The target was a cyclophilin TM1367-like domain-containing protein from Oceanospirillaceae.

Target sequence: MNMLSVRINEQQVRLVLRNNQIARAIADIVPFKARVRRWGDTLMFDCPLPVIPQTNIGETELSPGDVAFWSDGSSIIMGFGPTPLSSGREIRLAHPSTVWADALDDLAAFADIRTGCEVEVDLETDLKHSPVKTASGQ

Starting antibody Fv, numbered sequentially along each chain: VH: EVQLLESGGGLVQPGGSLRLSCAASGLDDDYYLMTWVRQAPGKGLEWVSGIFISSGNIYYADSVKGRFTISRDNSKNTLYLQMNSLRAEDTAVYYCAKGDPFLLPLDYWGQGTLVTVSS VL: DIQMTQSPSSLSASVGDRVTITCRSSQGIGEVVAWYQQKPEKAPQSLIYAANKLQSGVPSRFSGSGSGTDFTLTISNLQPEDFATYYCQQTFYVRTTFGGGTKVEIK

In silico complex, binder last:
Amino acid sequence: MNMLSVRINEQQVRLVLRNNQIARAIADIVPFKARVRRWGDTLMFDCPLPVIPQTNIGETELSPGDVAFWSDGSSIIMGFGPTPLSSGREIRLAHPSTVWADALDDLAAFADIRTGCEVEVDLETDLKHSPVKTASGQ
Amino acid sequence: EVQLLESGGGLVQPGGSLRLSCAASGLDDDYYLMTWVRQAPGKGLEWVSGIFISSGNIYYADSVKGRFTISRDNSKNTLYLQMNSLRAEDTAVYYCAKGDPFLLPLDYWGQGTLVTVSS
Amino acid sequence: DIQMTQSPSSLSASVGDRVTITCRSSQGIGEVVAWYQQKPEKAPQSLIYAANKLQSGVPSRFSGSGSGTDFTLTISNLQPEDFATYYCQQTFYVRTTFGGGTKVEIK
Repeated sequence: MNMLSVRINEQQVRLVLRNNQIARAIADIVPFKARVRRWGDTLMFDCPLPVIPQTNIGETELSPGDVAFWSDGSSIIMGFGPTPLSSGREIRLAHPSTVWADALDDLAAFADIRTGCEVEVDLETDLKHSPVKTASGQ
Repeated sequence: EVQLLESGGGLVQPGGSLRLSCAASGLDDDYYLMTWVRQAPGKGLEWVSGIFISSGNIYYADSVKGRFTISRDNSKNTLYLQMNSLRAEDTAVYYCAKGDPFLLPLDYWGQGTLVTVSS
Repeated sequence: DIQMTQSPSSLSASVGDRVTITCRSSQGIGEVVAWYQQKPEKAPQSLIYAANKLQSGVPSRFSGSGSGTDFTLTISNLQPEDFATYYCQQTFYVRTTFGGGTKVEIK
């Protein structure tokens, strides 16, 4: 099972990789750091892959928990609400992007992150994060 | 305020080379798209090349791929276009332009520099 | 690459007229279209982004509309300073393309 962690300031979100070429390419370059750019309720940051895999037509609207890659911009996109292109509550993207991972944790943990914050993407190891049951209301 | 100034245009023979520069000022960060757009005399706008400054990712129009190289010097906030194997159809005014990183419209343009490829 | 077909290639109109310029993309591009004005001997200037949003400082007589493949720039109450060539541009991909241009002549 391949998981990554995304950490910004004191917030951390775990990602489960989908079975596709973009996910494998990103996993091959971790760990890396970048600076986030906020665009509505999305965060975008550089993930400059040395070779961008050929992909199918991507998505221009994300579902909650989708983590996408915008090939033209070589950028990872994480959305948790509307963008300046949205007409309602949908997560509308400007450019076709490939969903490559699913967030295990709520991406709204990043709701207060502003442009310029440093992001770190790294492997998520089982030795560091044993699951425990928690009470509701956490 | 963002300001862009192209230089390096001139007269060159077919098969020759020329390097254009675009000096940029007023930039707040490194998260933007820089592009070269050309306009042949009496013709429309044609995108030539682009670079995302933060990632260094580079894109070319098919008409120039393999002949032109876009590059930058971060210490000088300067964008370059190295043009090799020039042809008559490369004759144009060359603009550098800065694009919004999200929607990619070209919000800031230089005044252009003329390149003439003629025997 | 996406082709942007712009029409008409030129038009003549009087001050006060309402003119319409159209642009059609060869595939769906949502709302990710920009419009530019270019006066003779000058660089283009951004007018509209995201199909219908005015750039800062652009007069309200300019408006844009459209989604998918069909896009329109409208100039209401045409003014003498609106003599220029207008270009649409798809920015859906970084390999952007421009329409062929529309020259607006004021009579």

All structures and binding changes described here were predicted computationally, and none was confirmed by measurement.

## Mutant 1

When heavy-chain F52Y and light-chain V94P were introduced into the starting design, the initial reference, predicted binding was greatly weakened. F52 had rested against target W70, D72 and G73, while V94 had touched target D72 and hydrogen-bonded to it through its backbone. Proline lacks a backbone NH, which may have mattered, but the mutant could not be placed reliably on the target, and neither substitution could be blamed alone.

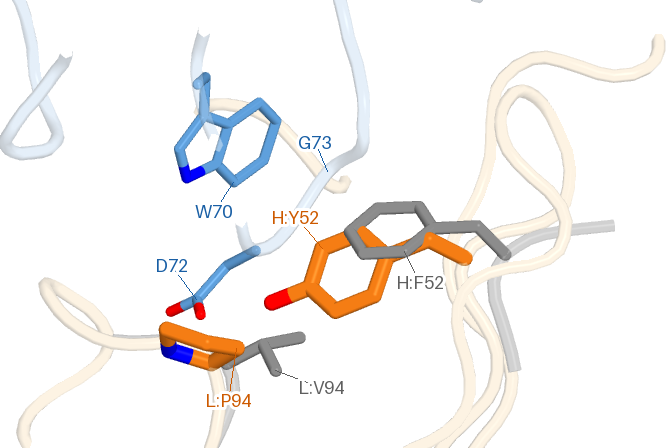
Heavy-chain F52Y and light-chain V94P overlaid on the reference pose, with old side chains gray, new ones orange and target W70, D72 and G73 blue. Throughout, dashed lines are the polar contacts of just the one model drawn; the description keeps to bonds found in a majority of the models.

## Mutant 2

The binder bearing light-chain F92V and Y93I was predicted to engage the target less tightly than the reference. V92 kept the backbone hydrogen bond to target H95 but lost target T60 and P96, and position 93 traded target P96 for N56. Aromatic rings sit well against proline, so removing both plausibly contributed.

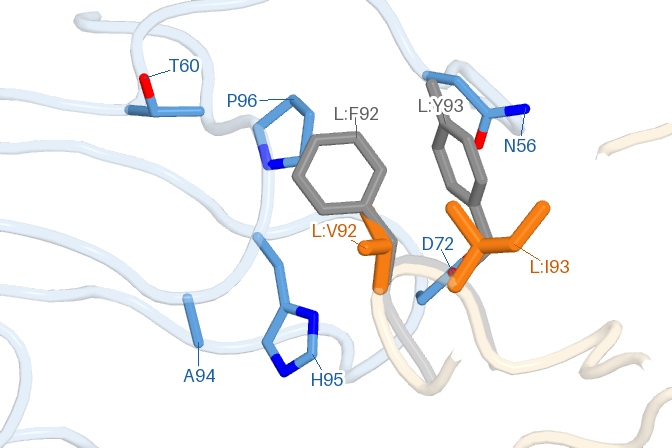
Light-chain F92V and Y93I with target N56, T60, H95 and P96.

## Mutant 3

Where light-chain A50L and Y93Q were made, predicted affinity fell sharply. L50 made fuller contact with target L85, but Q93 left target P96. Heavy-chain L103 also lost target L85, and light-chain T91 lost its backbone hydrogen bond to target H95. These losses apparently outweighed the gains.

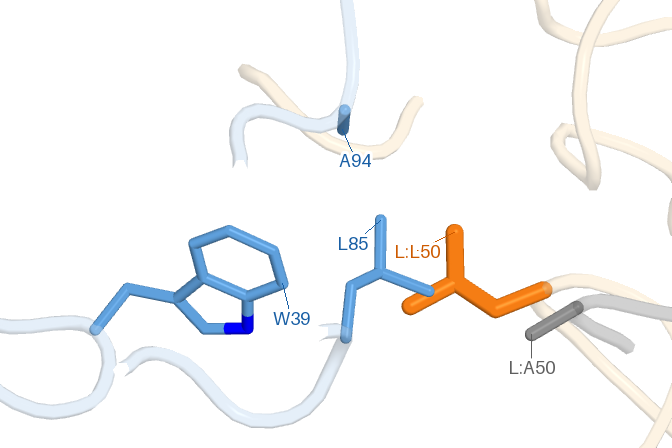
Light-chain A50L with target W39, L85 and A94.

## Mutant 4

Following heavy-chain L103T and light-chain T91Q, computed binding was reduced. The leucine had nestled against target W39 and L85, a hydrophobic patch probably ill served by the shorter, polar threonine. Q91 also lost the backbone hydrogen bond to target H95, so either substitution could have been responsible.

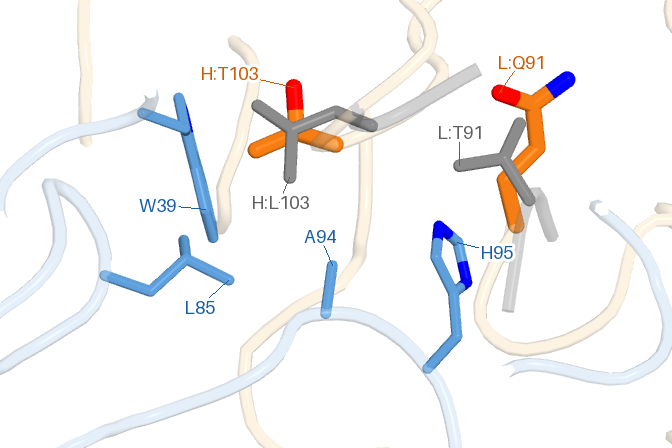
Heavy-chain L103T and light-chain T91Q with target W39, L85, A94 and H95.

## Mutant 5

For heavy-chain S54Y and S55A, essentially no effect on affinity was expected. Y54 gave up the serine's hydrogen bond to target D46, and position 55 stayed peripheral. Heavy-chain D29 lost its salt bridge to target R37, while heavy-chain N57 gained a hydrogen bond to the target D72 backbone, perhaps in compensation. The starting design remained the reference.

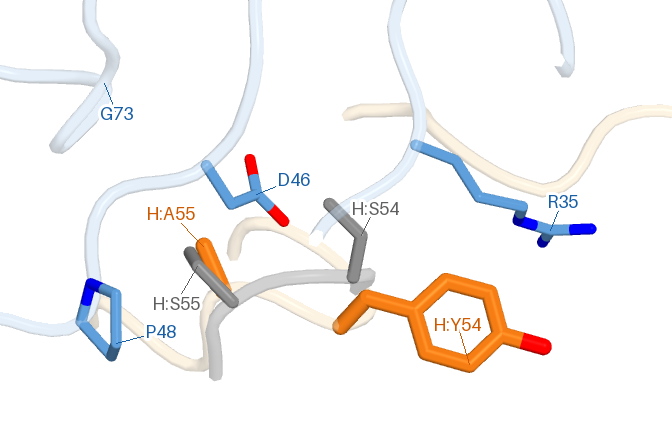
Heavy-chain S54Y and S55A with target R35, D46, P48 and G73.

## Mutant 6

With heavy-chain N57R and F102I, the modelled interaction with the target benefited. The long arginine lay against target I52, which asparagine had only grazed. I102 lost target R37 but kept target W39, M44 and the backbone hydrogen bond to H95, suggesting that this hydrophobic patch did not require a ring. Their separate contributions were unknown, and both substitutions entered the new reference.

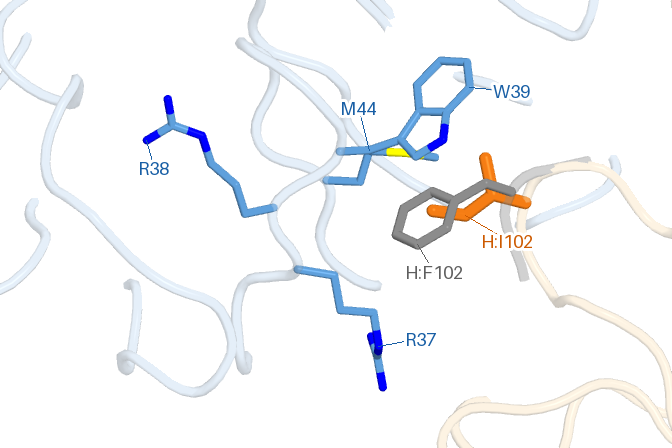
Heavy-chain F102I with target R37, R38, W39 and M44.

## Mutant 7

When light-chain V32A was introduced into the reference, predicted binding was left essentially unchanged. The smaller alanine lost contact with target A94, while the salt bridge from heavy-chain D29 to target R37 returned. The valine contact therefore seemed minor or easily offset, and the substitution was not kept.

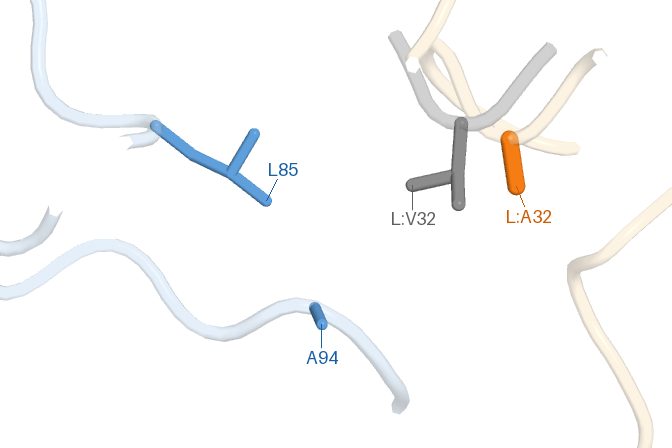
Light-chain V32A with target L85 and A94.

## Mutant 8

The binder bearing heavy-chain F52L was expected to hold the target less tightly than the reference. Phenylalanine had spanned target W70, D72 and G73, whereas leucine retained only G73. A broad, flat ring probably covered this surface better, although light-chain E31 also lost its salt bridge to target R92.

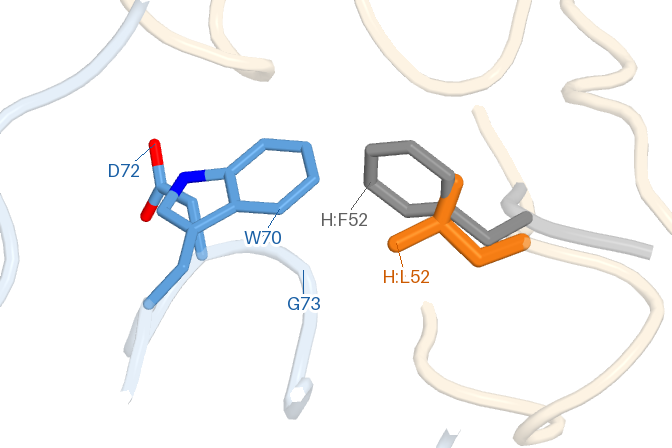
Heavy-chain F52L with target W70, D72 and G73.

## Mutant 9

Where heavy-chain P101F was made, predicted affinity climbed. The proline in CDR-H3 had scarcely reached target W70, but phenylalanine settled against it, probably burying more of its aromatic surface. Heavy-chain Y31 also gained a hydrogen bond to the target R35 backbone. This mutant became the reference.

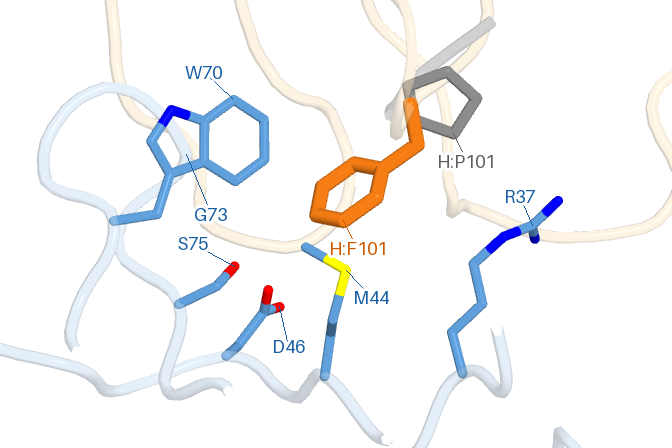
Heavy-chain P101F with target R37, M44, D46 and W70.

## Mutant 10

Following heavy-chain S55G and light-chain F92W, modelled binding was greatly reduced. Tryptophan kept the contacts with target T60 and P96 and spread onto A94 and H95, while position 55 remained marginal. Heavy-chain Y59 lost its hydrogen bond to the target S71 backbone, but the contacts did not readily explain so large a decline.

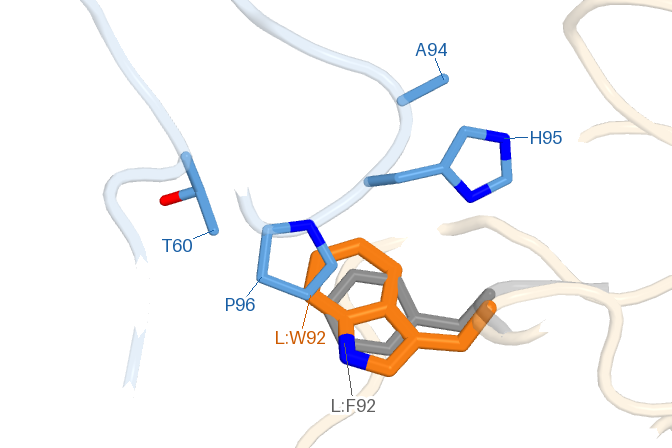
Light-chain F92W with target T60, A94, H95 and P96.

## Mutant 11

The predicted effect of heavy-chain R57Y on affinity was detrimental. Tyrosine stayed against target I52 and added hydrogen bonds to target S74 and the L49 backbone. However, heavy-chain F52 lost target D72, and heavy-chain Y59 lost its bond to target S71. The rigid ring may have gained contacts at the expense of its CDR-H2 neighbours.

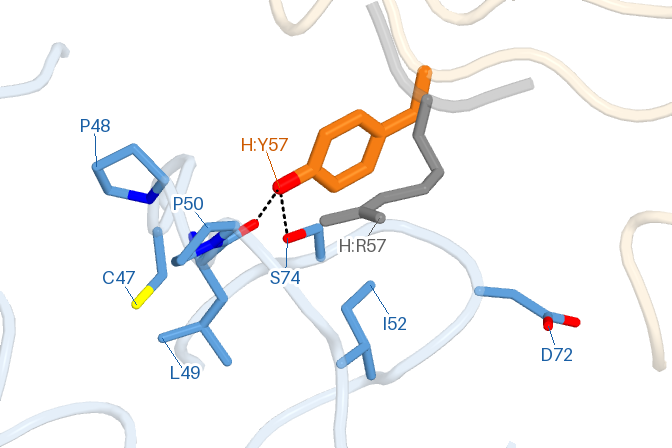
Heavy-chain R57Y with target L49, I52, D72 and S74.

## Mutant 12

The computed interaction between the target and the light-chain F92H mutant suffered. Histidine preserved the backbone hydrogen bond to target H95 and the contact with P96, but lost T60. Polar contacts regained elsewhere did not compensate, suggesting that phenylalanine fitted this patch better than a smaller, more polar ring.

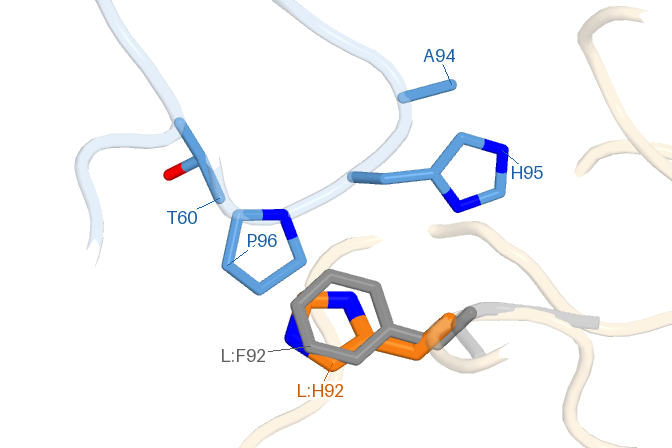
Light-chain F92H with target T60, A94, H95 and P96.

## Mutant 13

When heavy-chain S55A was introduced alone, predicted binding was weakened. Serine and alanine both merely brushed target D46 and S74, and heavy-chain D29 regained its salt bridge to target R37, so the contacts left the result unexplained. The same substitution had been tolerated alongside heavy-chain S54Y in the starting design.

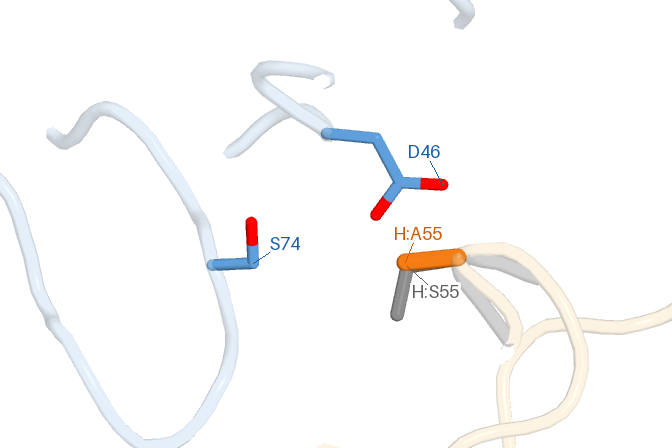
Heavy-chain S55A with target D46 and S74.

## Mutant 14

The binder bearing heavy-chain Y31K and light-chain Y93N was predicted to engage the target far less tightly than the reference. K31 stayed against target R37 and formed a salt bridge with target D46, but lost the hydrogen bond to the target R35 backbone. N93 lost target P96. Placing lysine near the target's arginines and removing the ring from its proline could each have been costly.

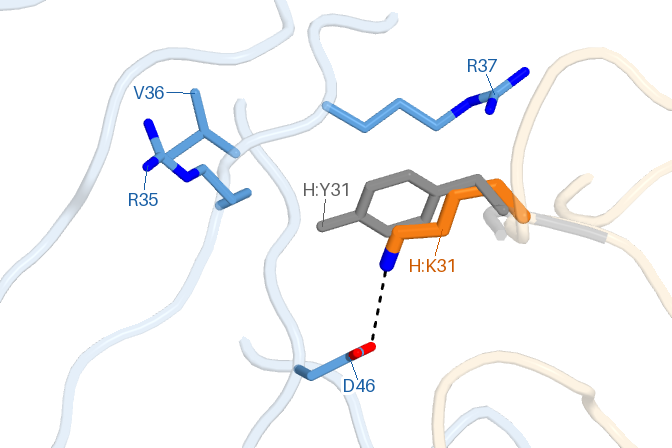
Heavy-chain Y31K with target R35, V36, R37 and D46.

## Mutant 15

Where heavy-chain Y59H was made, computed affinity rose. Histidine still touched target D72 and hydrogen-bonded to its backbone, while the bond to the target S71 backbone passed to heavy-chain R57. Heavy-chain F101 reached target R37, and light-chain T91 recovered its backbone bond to target H95. The smaller ring may have let the loops settle more closely, and this mutant became the reference.

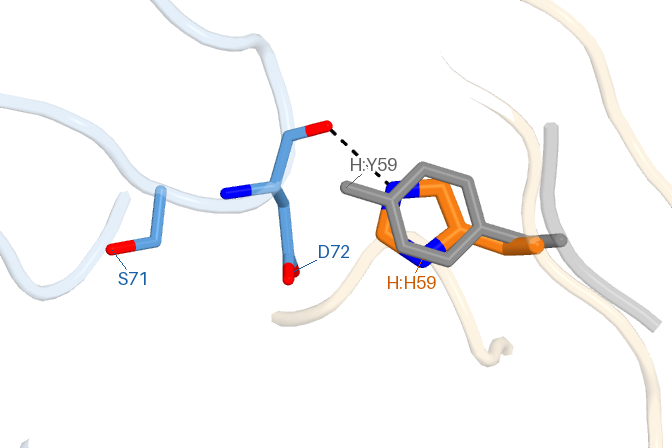
Heavy-chain Y59H with target S71 and D72.

## Mutant 16

Following heavy-chain S54Y and S55P, predicted binding was reduced. P55 pressed against target D46, but Y54 lost the hydrogen bond to that residue and found no lasting partner. Heavy-chain Y31 and R57 also lost their bonds to the target backbone, perhaps because the substitutions reshaped CDR-H2. Neither was kept.

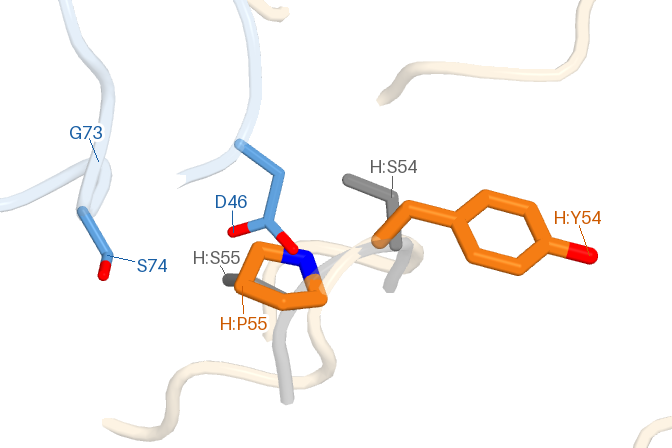
Heavy-chain S54Y and S55P with target D46, G73 and S74.

The best design overall carried heavy-chain N57R, Y59H, P101F and F102I with an unchanged light chain, and was predicted to bind far better than the starting design.

Final sequence: VH: EVQLLESGGGLVQPGGSLRLSCAASGLDDDYYLMTWVRQAPGKGLEWVSGIFISSGRIHYADSVKGRFTISRDNSKNTLYLQMNSLRAEDTAVYYCAKGDFILLPLDYWGQGTLVTVSS VL: DIQMTQSPSSLSASVGDRVTITCRSSQGIGEVVAWYQQKPEKAPQSLIYAANKLQSGVPSRFSGSGSGTDFTLTISNLQPEDFATYYCQQTFYVRTTFGGGTKVEIK

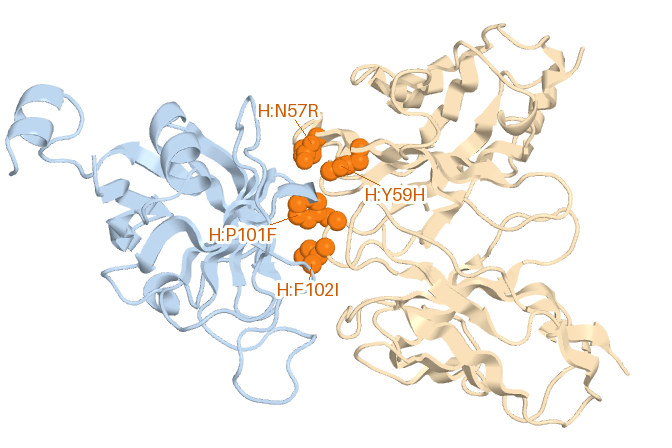
The whole final complex, with the target pale blue, the binder pale orange and the substituted side chains as orange spheres.

The predictions favored a hydrophobic CDR-H3: heavy-chain F101 against target R37 and W70, and aliphatic side chains at heavy-chain 102 to 104 across target W39, M44, W70, L85 and H95. In CDR-H2, they favored phenylalanine at 52 and histidine at 59 around target D72, and arginine over tyrosine at 57 beside target I52. The favored interface also retained heavy-chain Y31 at target R35, light-chain F92 and Y93 against target P96, and hydrogen bonds from the binder's backbone to target H95 and D72.

The predictions argued against leucine at heavy-chain 52, a lone alanine substitution at heavy-chain 55 and histidine at light-chain 92. Every other mutant replacing light-chain F92 or Y93 also fared worse, as did those with a polar residue at heavy-chain 103, lysine at heavy-chain 31 or proline at light-chain 94, although these all involved paired substitutions. Overall, the predictions favored filling the space beside target W70 while preserving the surrounding contacts, since new hydrogen bonds or salt bridges did not reliably make up for losses elsewhere.